# A minibinder for a DUF2835 domain-containing protein

The target was a DUF2835 domain-containing protein from Gammaproteobacteria.

Target sequence: MKAYTFSIYITYQNYLNYYNGAASTVQVVTDEGLRLQLPAARLRPFLSQIGIKGRFRLTVNSENRFHSLEKLA

Starting binder sequence: MLEHMRKVRKAVDYYVFDNDFKQVKRILRELILHPKEAYKAYKEAKKKHKEYVKMLSDEELKKYKEIMKYLEKKLKEAIKNQ

The two are predicted to dock like this:
Amino acid sequence: MKAYTFSIYITYQNYLNYYNGAASTVQVVTDEGLRLQLPAARLRPFLSQIGIKGRFRLTVNSENRFHSLEKLA
Amino acid sequence: MLEHMRKVRKAVDYYVFDNDFKQVKRILRELILHPKEAYKAYKEAKKKHKEYVKMLSDEELKKYKEIMKYLEKKLKEAIKNQ
């Protein structure tokens, strides 16, 4: 298992643009500076009236496939 | 083209994340109104799904393969019946 941590600060409207628009993924930048593409649908459980804001941990398996996404704060 | 590609992605999202085949069928009815254009958009969308697929679990990847096979079948049938 490999884990990445990052912050997400997306307004409600910008999330809807990703989710309903042409882009199928949301780009995040890990604390190490790595750019990752996450399916926008993956972030929907964390959506509130202010959008998506917080610290997250993404865990991937040895083949770099999704294992879990956790909101830390 | 882009509108049809968005519909393909939405159908995939409904199946992979929501298990909502009713919404998949609703979107498919819209796609088959212009089946040749929709199939071209399906092929282009599949190319752009490379990053999307990388961040799926093993179970979700199985669902992705299922829905893409289903959409291709239905679009080819719609073209043939035109």
């Amino acid at each position: 298992m490999k884990a990445y941590t990052f912050s997400i600060y997306i307004t409600y409207q910008n999330y809807l643009n990703y989710y309903n628009g042409a882009a199928s993924t949301v780009q995040v930048v890990t604390d190490e500076g790595l750019r990752l593409q996450l399916p926008a649908a993956r972030l929907r459980p964390f959506l509130s009236q202010i959008g998506i804001k917080g610290r997250f941990r993404l865990t991937v398996n040895s083949e770099n496939r999704f294992h879990s996404l956790e909101k830390l704060a | 083209m882009l509108e049809h590609m968005r519909k393909v992605r939405k159908a995939v999202d409904y199946y992979v994340f929501d298990n909502d085949f009713k919404q998949v069928k609703r979107i498919l009815r819209e796609l088959i109104l212009h089946p040749k254009e929709a199939y071209k958009a399906y092929k282009e969308a599949k190319k752009k799904h490379k990053e999307y697929v990388k961040m799926l679990s093993d179970e979700e990847l199985k669902k992705y393969k299922e829905i893409m096979k289903y959409l291709e079948k239905k679009l080819k049938e719609a073209i043939k019946n035109q």

All structures and outcomes described here were computed predictions, and none was measured in an assay.

## Asp18Gln/Lys54Ile/Leu61Trp

In the starting binder, which served as the working design, Asp18 in helix 1 formed a salt bridge with target Arg44. Lys54 in helix 3 grazed target Asn64 and Arg65, and Leu61 in helix 4 brushed the same arginine. The Asp18Gln/Lys54Ile/Leu61Trp variant was predicted to be a far weaker binder and could not be placed reliably. Losing the salt bridge may have contributed, but the edits were not separated.

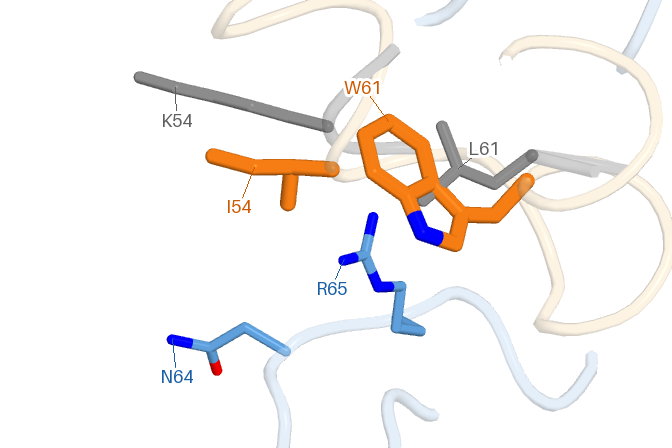
Lys54Ile and Leu61Trp beside target Asn64 and Arg65, with old side chains gray, new ones orange and target residues blue. Throughout, dashed lines are the polar contacts of just the one model drawn; the text counts only contacts that most of the models share.

## Leu56Tyr

Binder Leu56, in the loop between helices 3 and 4, shared a backbone-to-backbone hydrogen bond with target Phe66. Following Leu56Tyr, the target was predicted to be bound far worse than by the working design. No dependable complex emerged. Tyrosine offers the same backbone groups, so its bulky ring was the likely obstacle.

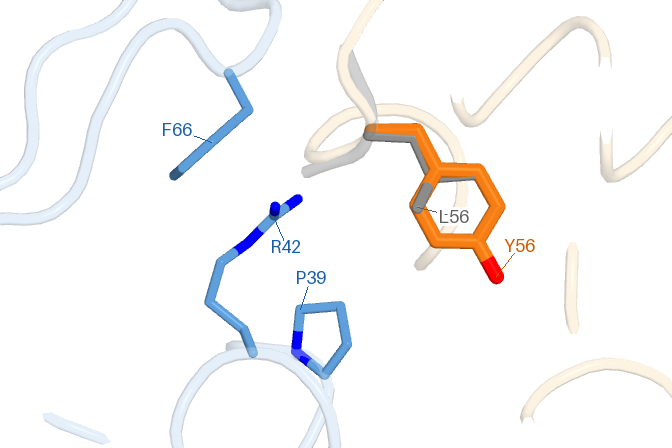
Leu56Tyr beside target Pro39, Arg42 and Phe66.

## Asp18Tyr/Met55Trp/Leu56Gly

Binder Met55 in helix 3 lay against target Leu38, Pro39 and Leu58, and its backbone hydrogen-bonded to target Arg42. Binder Asp18 and Leu56 held target Arg44 and Phe66, respectively. The computed effect of Asp18Tyr/Met55Trp/Leu56Gly on binding was a large reduction. The binder's position became uncertain, and lost charge, added bulk or a looser loop could each have been responsible.

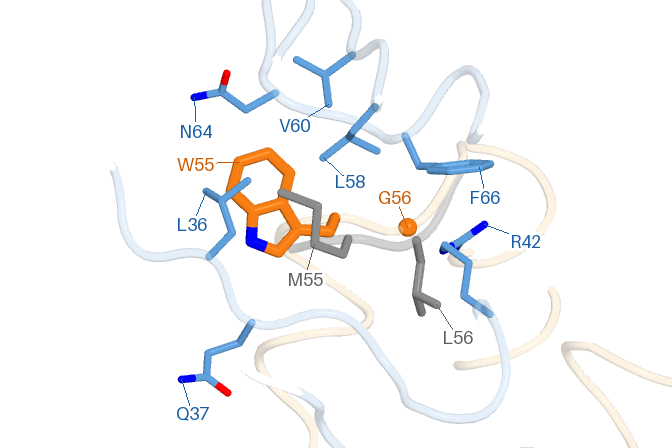
Met55Trp and Leu56Gly among target residues including Gln37, Arg42, Leu58 and Phe66.

## Leu56Met

Leu56Met put an unbranched side chain on the loop residue that bonded to target Phe66. The predicted outcome was a loss of binding. Methionine only skimmed target Arg42, Arg65 and Phe66, and binder Arg9 lost its hydrogen bonds to the target backbone, although binder Lys10 gained a bond there. Hydrophobicity alone apparently could not replace leucine's shape.

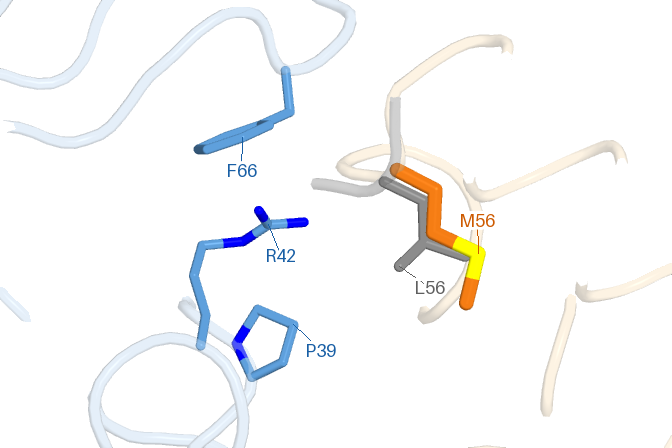
Leu56Met with target Pro39, Arg42 and Phe66.

## Leu56Ala

Leu56Ala trimmed the same partner of target Phe66 to a methyl side chain. For this variant, the predicted affinity declined sharply, and no trustworthy binding arrangement remained. The loop probably needed more side-chain volume to hold its backbone in place.

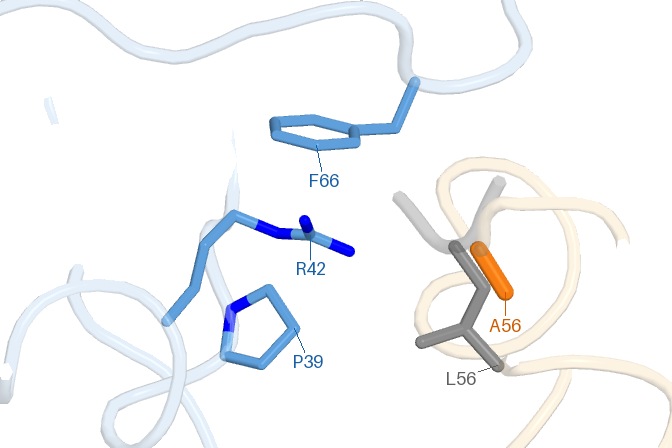
Leu56Ala near target Pro39, Arg42 and Phe66.

## Tyr52Met

Binder Tyr52 in helix 3 rested against target Pro39. The Tyr52Met variant was predicted to be about as effective a binder as the working design and was not carried forward. Methionine touched target Ser24, Thr25 and Pro39, while binder Met55 lost contact with target Leu38. A flexible nonpolar chain seemingly could stand in for the ring.

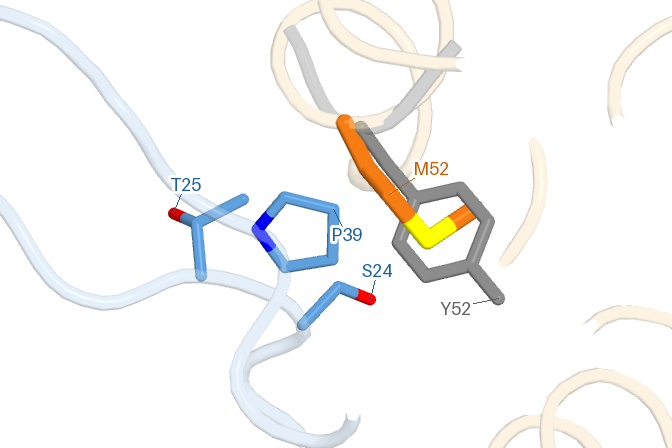
Tyr52Met beside target Ser24, Thr25 and Pro39.

## Phe17Arg/Lys54Thr/Ser57Leu

Binder Phe17 in helix 1 nestled against target Pro39, Ala41 and Arg42. Binder Lys54 grazed target Asn64 and Arg65, and loop residue Ser57 touched target Phe66. Following Phe17Arg/Lys54Thr/Ser57Leu, the target was expected to be bound far worse. The complex was poorly defined. Replacing a nonpolar ring with a positive charge beside target Arg42 was a plausible cause, though it was not tested alone.

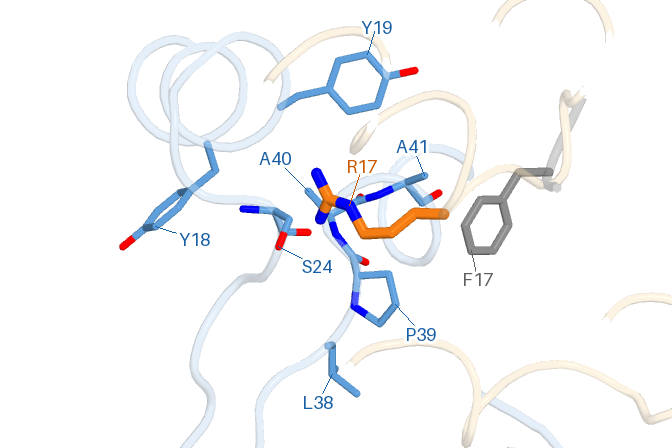
Phe17Arg, laid onto the working design's pose, near target Tyr19, Pro39 and Ala41.

## Leu56Val

Leu56Val shortened the loop residue paired with target Phe66 and moved its branch point nearer the backbone. Judged against the working design, the modelled effect on binding was a reduction. Valine made only glancing contact with target Pro39, Arg42, Arg65 and Phe66, without the backbone bond. Its intermediate size may explain why it fared less badly than alanine.

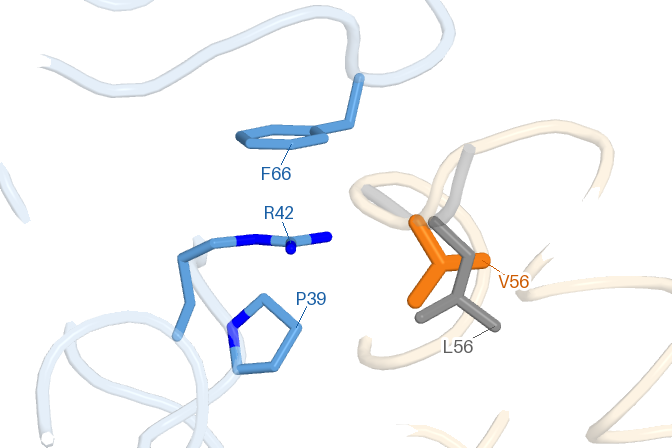
Leu56Val beside target Pro39, Arg42 and Phe66.

## Glu60Tyr

Binder Glu60 in helix 4 formed a salt bridge with target Arg42. The predicted outcome of Glu60Tyr was a large loss of binding, with no reliable placement on the target. Neutral tyrosine cannot balance arginine's charge, which suggested that this pairing helped anchor the binder.

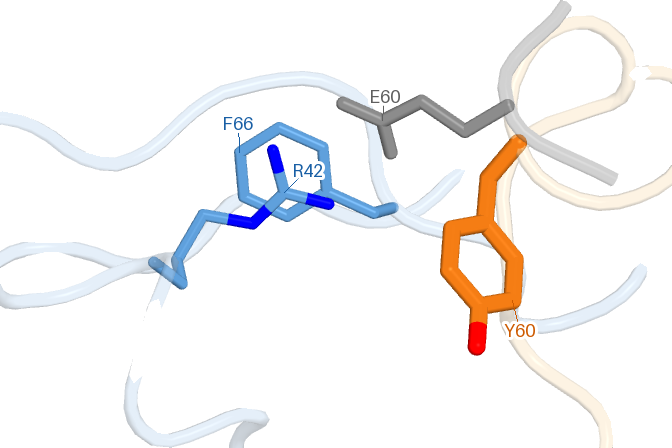
Glu60Tyr, superimposed on the working design's pose, with target Arg42 and Phe66.

## Phe17Leu/Tyr52Thr/Met55Trp

Binder Phe17, Tyr52 and Met55 all converged on target Pro39. For the Phe17Leu/Tyr52Thr/Met55Trp variant, the computed affinity declined steeply, and the new contacts could not be established. Shrinking two side chains while enlarging the third probably spoiled the fit around the proline, but no single edit could be blamed.

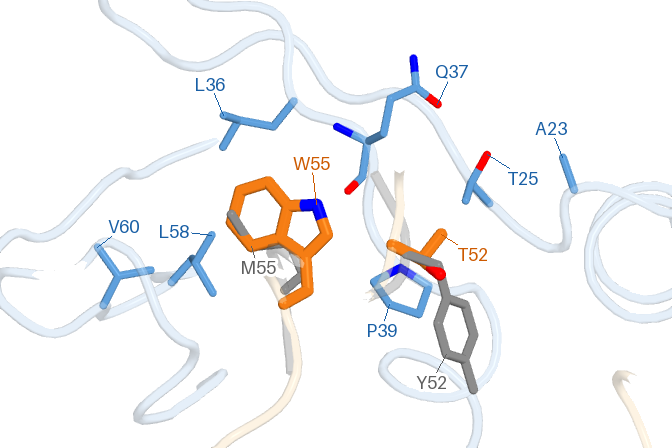
Met55Trp and Tyr52Thr among target residues including Thr25, Gln37, Pro39 and Leu58.

## Arg9Asn/Asp18Asn/Asp58Glu

Binder Arg9 in helix 1 hydrogen-bonded to the backbone of target Tyr19 and Gly21 and touched target Ser24. Binder Asp18 formed a salt bridge with target Arg44, as did Asp58 in helix 4 with target Arg65. The Arg9Asn/Asp18Asn/Asp58Glu variant was predicted to be a far stronger binder and became the working design.

In the binder, Asn9 bonded to the backbone of target Gly21 and Ala22, while Asn18 had no lasting partner. Glu58 kept the salt bridge and also lay along target Arg65, which gained hydrogen bonds with the backbone of binder Val53 and Leu56. A shorter residue at 9 and a longer one at 58 may have improved the seating, though their contributions were not separated.

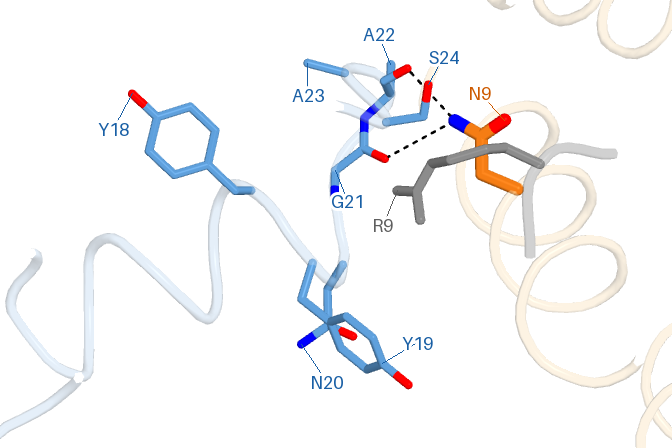
Arg9Asn beside the target segment from Tyr18 to Ser24.

## Tyr52Phe

Binder Tyr52 now contacted target Ser24, Thr25 and Pro39. Following Tyr52Phe, the target was predicted to be bound worse than by the working design. The ring touched target Ala23 in place of Thr25, and helix 1 contacts shifted. Since methionine had been tolerated earlier without a hydroxyl, altered packing seemed a likelier cause than a need for that group.

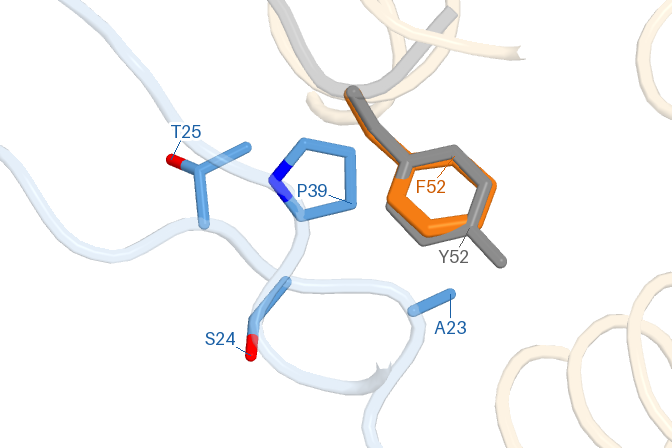
Tyr52Phe with target Ala23, Ser24, Thr25 and Pro39.

## Arg6Val/Glu60Asp/Leu61Ser

Binder Arg6 in helix 1 leaned on target Asn20 and Gly21, Glu60 paired with target Arg42, and Leu61 brushed target Arg65. The computed effect of Arg6Val/Glu60Asp/Leu61Ser on binding was a reduction. The valine retained only target Asn20, and the aspartate scarcely reached target Arg42. The serine hydrogen-bonded to target Arg65, but binder Leu56 lost its bond there. The acid's shorter reach was one possible cause.

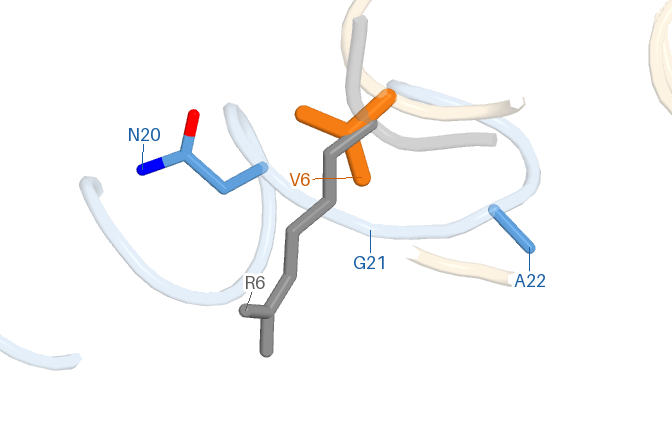
Arg6Val beside target Asn20, Gly21 and Ala22.

## Leu56Tyr after Arg9Asn/Asp18Asn/Asp58Glu

In this working design, the backbone of binder Leu56 hydrogen-bonded to target Arg65. The modelled outcome of Leu56Tyr was a large loss of binding. Tyrosine settled against target Pro39, and backbone bonds to target Arg65 and Phe66 came instead from binder Lys54 and Met55. Binder Phe17 also lost contact with target Arg42. The ring appeared to push the loop out of register.

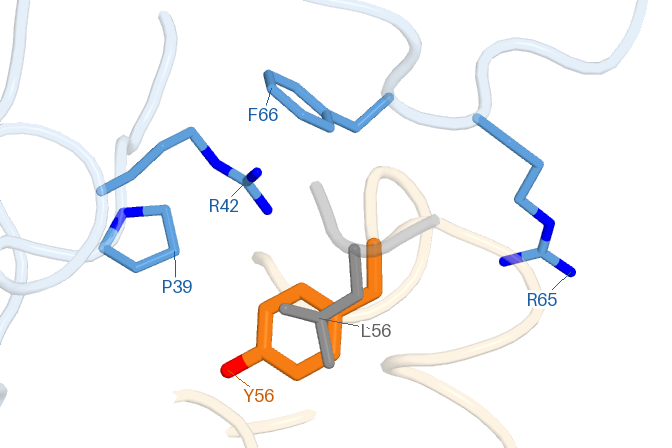
Leu56Tyr among target Pro39, Arg42, Arg65 and Phe66.

## Asn9Ser

Binder Asn9 hydrogen-bonded to the backbone of target Gly21 and Ala22. For the Asn9Ser variant, the predicted affinity improved, and the edit was carried forward. Serine and binder Lys10 sat against target Ala22, while binder Asp13 bonded to that alanine's backbone. Binder Met5 and Arg6 lost contacts. The smaller side chain probably let the middle of helix 1 approach the target loop.

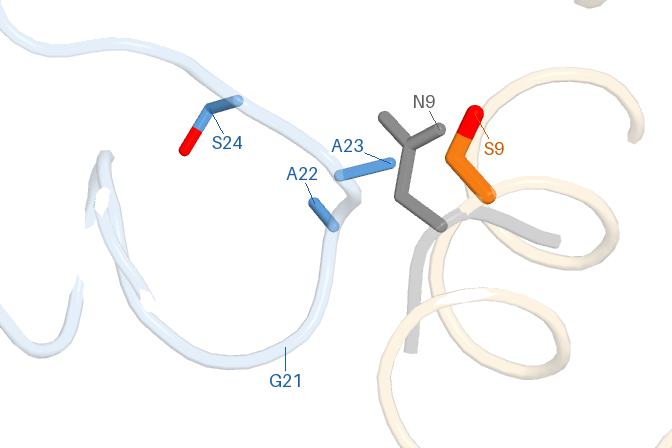
Asn9Ser beside target Gly21, Ala22, Ala23 and Ser24.

## Leu56Pro

Binder Leu56 still bonded through its backbone to target Arg65. As a variant of the working design, Leu56Pro was predicted to be a much weaker binder, and it yielded no credible complex. Proline lacks an amide hydrogen and restricts backbone angles, both likely handicaps in a loop that binds through its main chain.

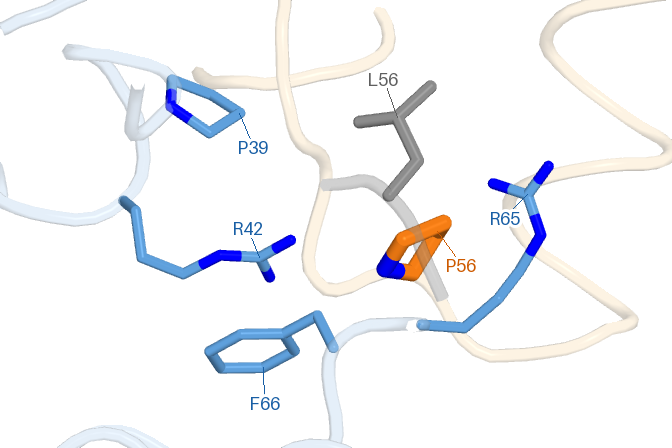
Leu56Pro, laid onto the working design's pose, with target Pro39, Arg42, Arg65 and Phe66.

## Asn18Asp

Binder Asn18 had no persistent contact with the target. Following Asn18Asp, a return to the starting residue, the target was predicted to be bound better, and the edit joined the working design. The salt bridge to target Arg44 returned, and binder Ser9 gained a hydrogen bond to the backbone of target Ala22 as helix 1 contacts rearranged. The earlier triple edit had therefore probably succeeded despite removing this charge.

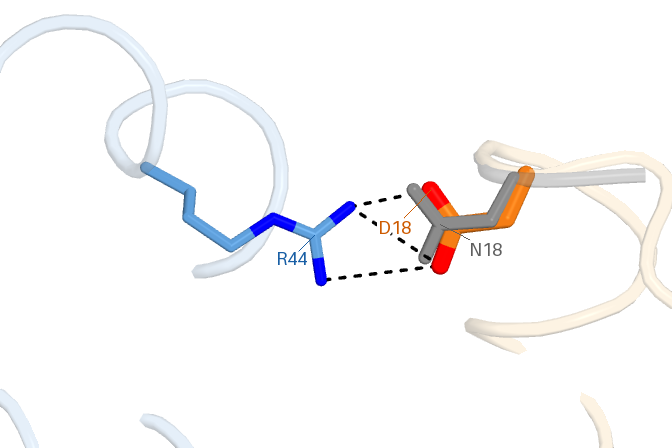
Asn18Asp beside target Arg44.

## Ser9Met

Binder Ser9 both touched target Ala22 and bonded to its backbone. Judged against the working design, the predicted effect of Ser9Met on binding was a large reduction. Methionine kept the contact but not the hydrogen bond, and binder Asp13 lost its bond to target Ser24. A long side chain with no hydrogen-bond donor probably disturbed the fit against this loop.

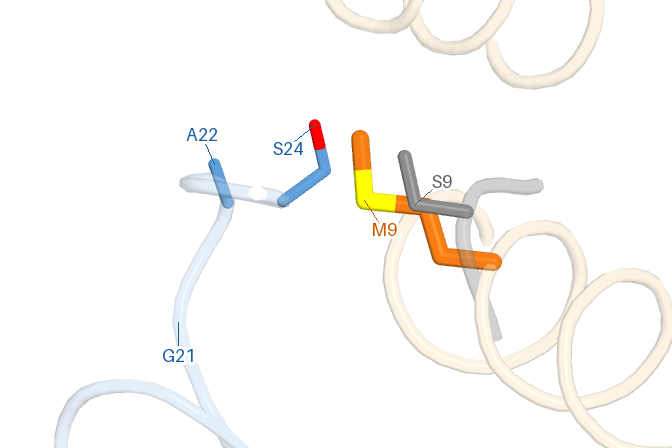
Ser9Met with target Gly21, Ala22 and Ser24.

## Leu2Ala/Lys48His/Leu56Ile

Binder Leu2 in helix 1 grazed target Ala22, Lys48 in helix 3 touched target Ala23, and the Leu56 backbone bonded to target Arg65 and Phe66. The computed outcome of Leu2Ala/Lys48His/Leu56Ile was a loss of binding. The new alanine made no stable contact, histidine touched target Ala22 and Ala23, and isoleucine kept only the bond to target Arg65. This fitted the preference for leucine at 56, although that edit was not isolated.

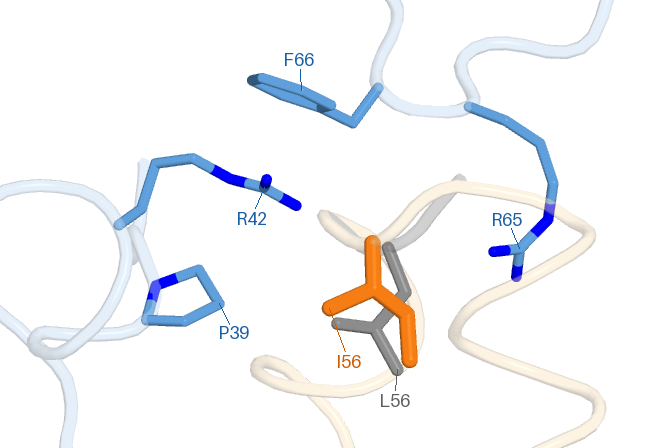
Leu56Ile among target Pro39, Arg42, Arg65 and Phe66.

## Arg9Ser/Asp58Glu and the target's preferences

The best design overall combined Arg9Asn/Asp18Asn/Asp58Glu with the later Asn9Ser and Asn18Asp. It differed from the start only by Arg9Ser/Asp58Glu and was predicted to bind far better, with a confidently modelled interface.

Final binder sequence: MLEHMRKVSKAVDYYVFDNDFKQVKRILRELILHPKEAYKAYKEAKKKHKEYVKMLSEEELKKYKEIMKYLEKKLKEAIKNQ

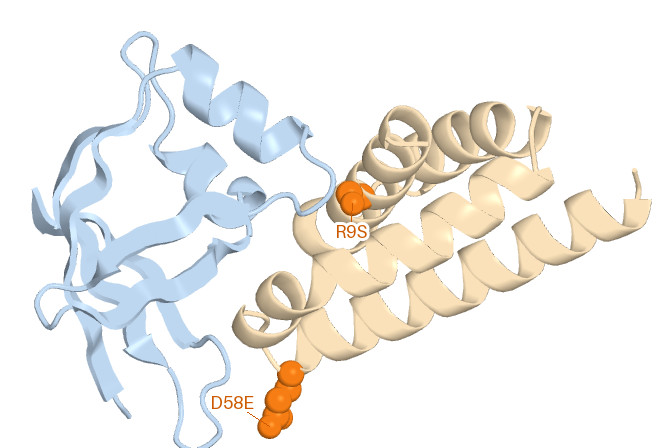
The whole final complex, with the target pale blue, the binder pale orange and the side chains changed by Arg9Ser/Asp58Glu as orange spheres.

The predictions favored a hydrophobic cluster around target Pro39, supplied by binder Phe17, Tyr52 and Met55. At position 52, methionine was tolerated in the starting design, whereas phenylalanine was unfavorable in a later one. Around this cluster, they favored acidic binder residues facing the target's arginines: Asp18 for Arg44, Glu60 for Arg42 and Glu58 for Arg65. The evidence was most direct at 18 and 60. Binder Glu58 was never tested alone, and in the final model it lay against target Arg65 without a salt bridge, close to the like charge of target Glu63.

Where the binder met the target's backbone, side-chain size and shape appeared to matter most. The predictions favored small, polar serine at binder position 9, against target Ala22, and leucine at 56, where the loop bonded to target Arg65 and Phe66. They argued against methionine at 9, against removing the negative charge at 18 or 60, and against every replacement tried for Leu56, especially a tiny side chain, an aromatic ring or proline.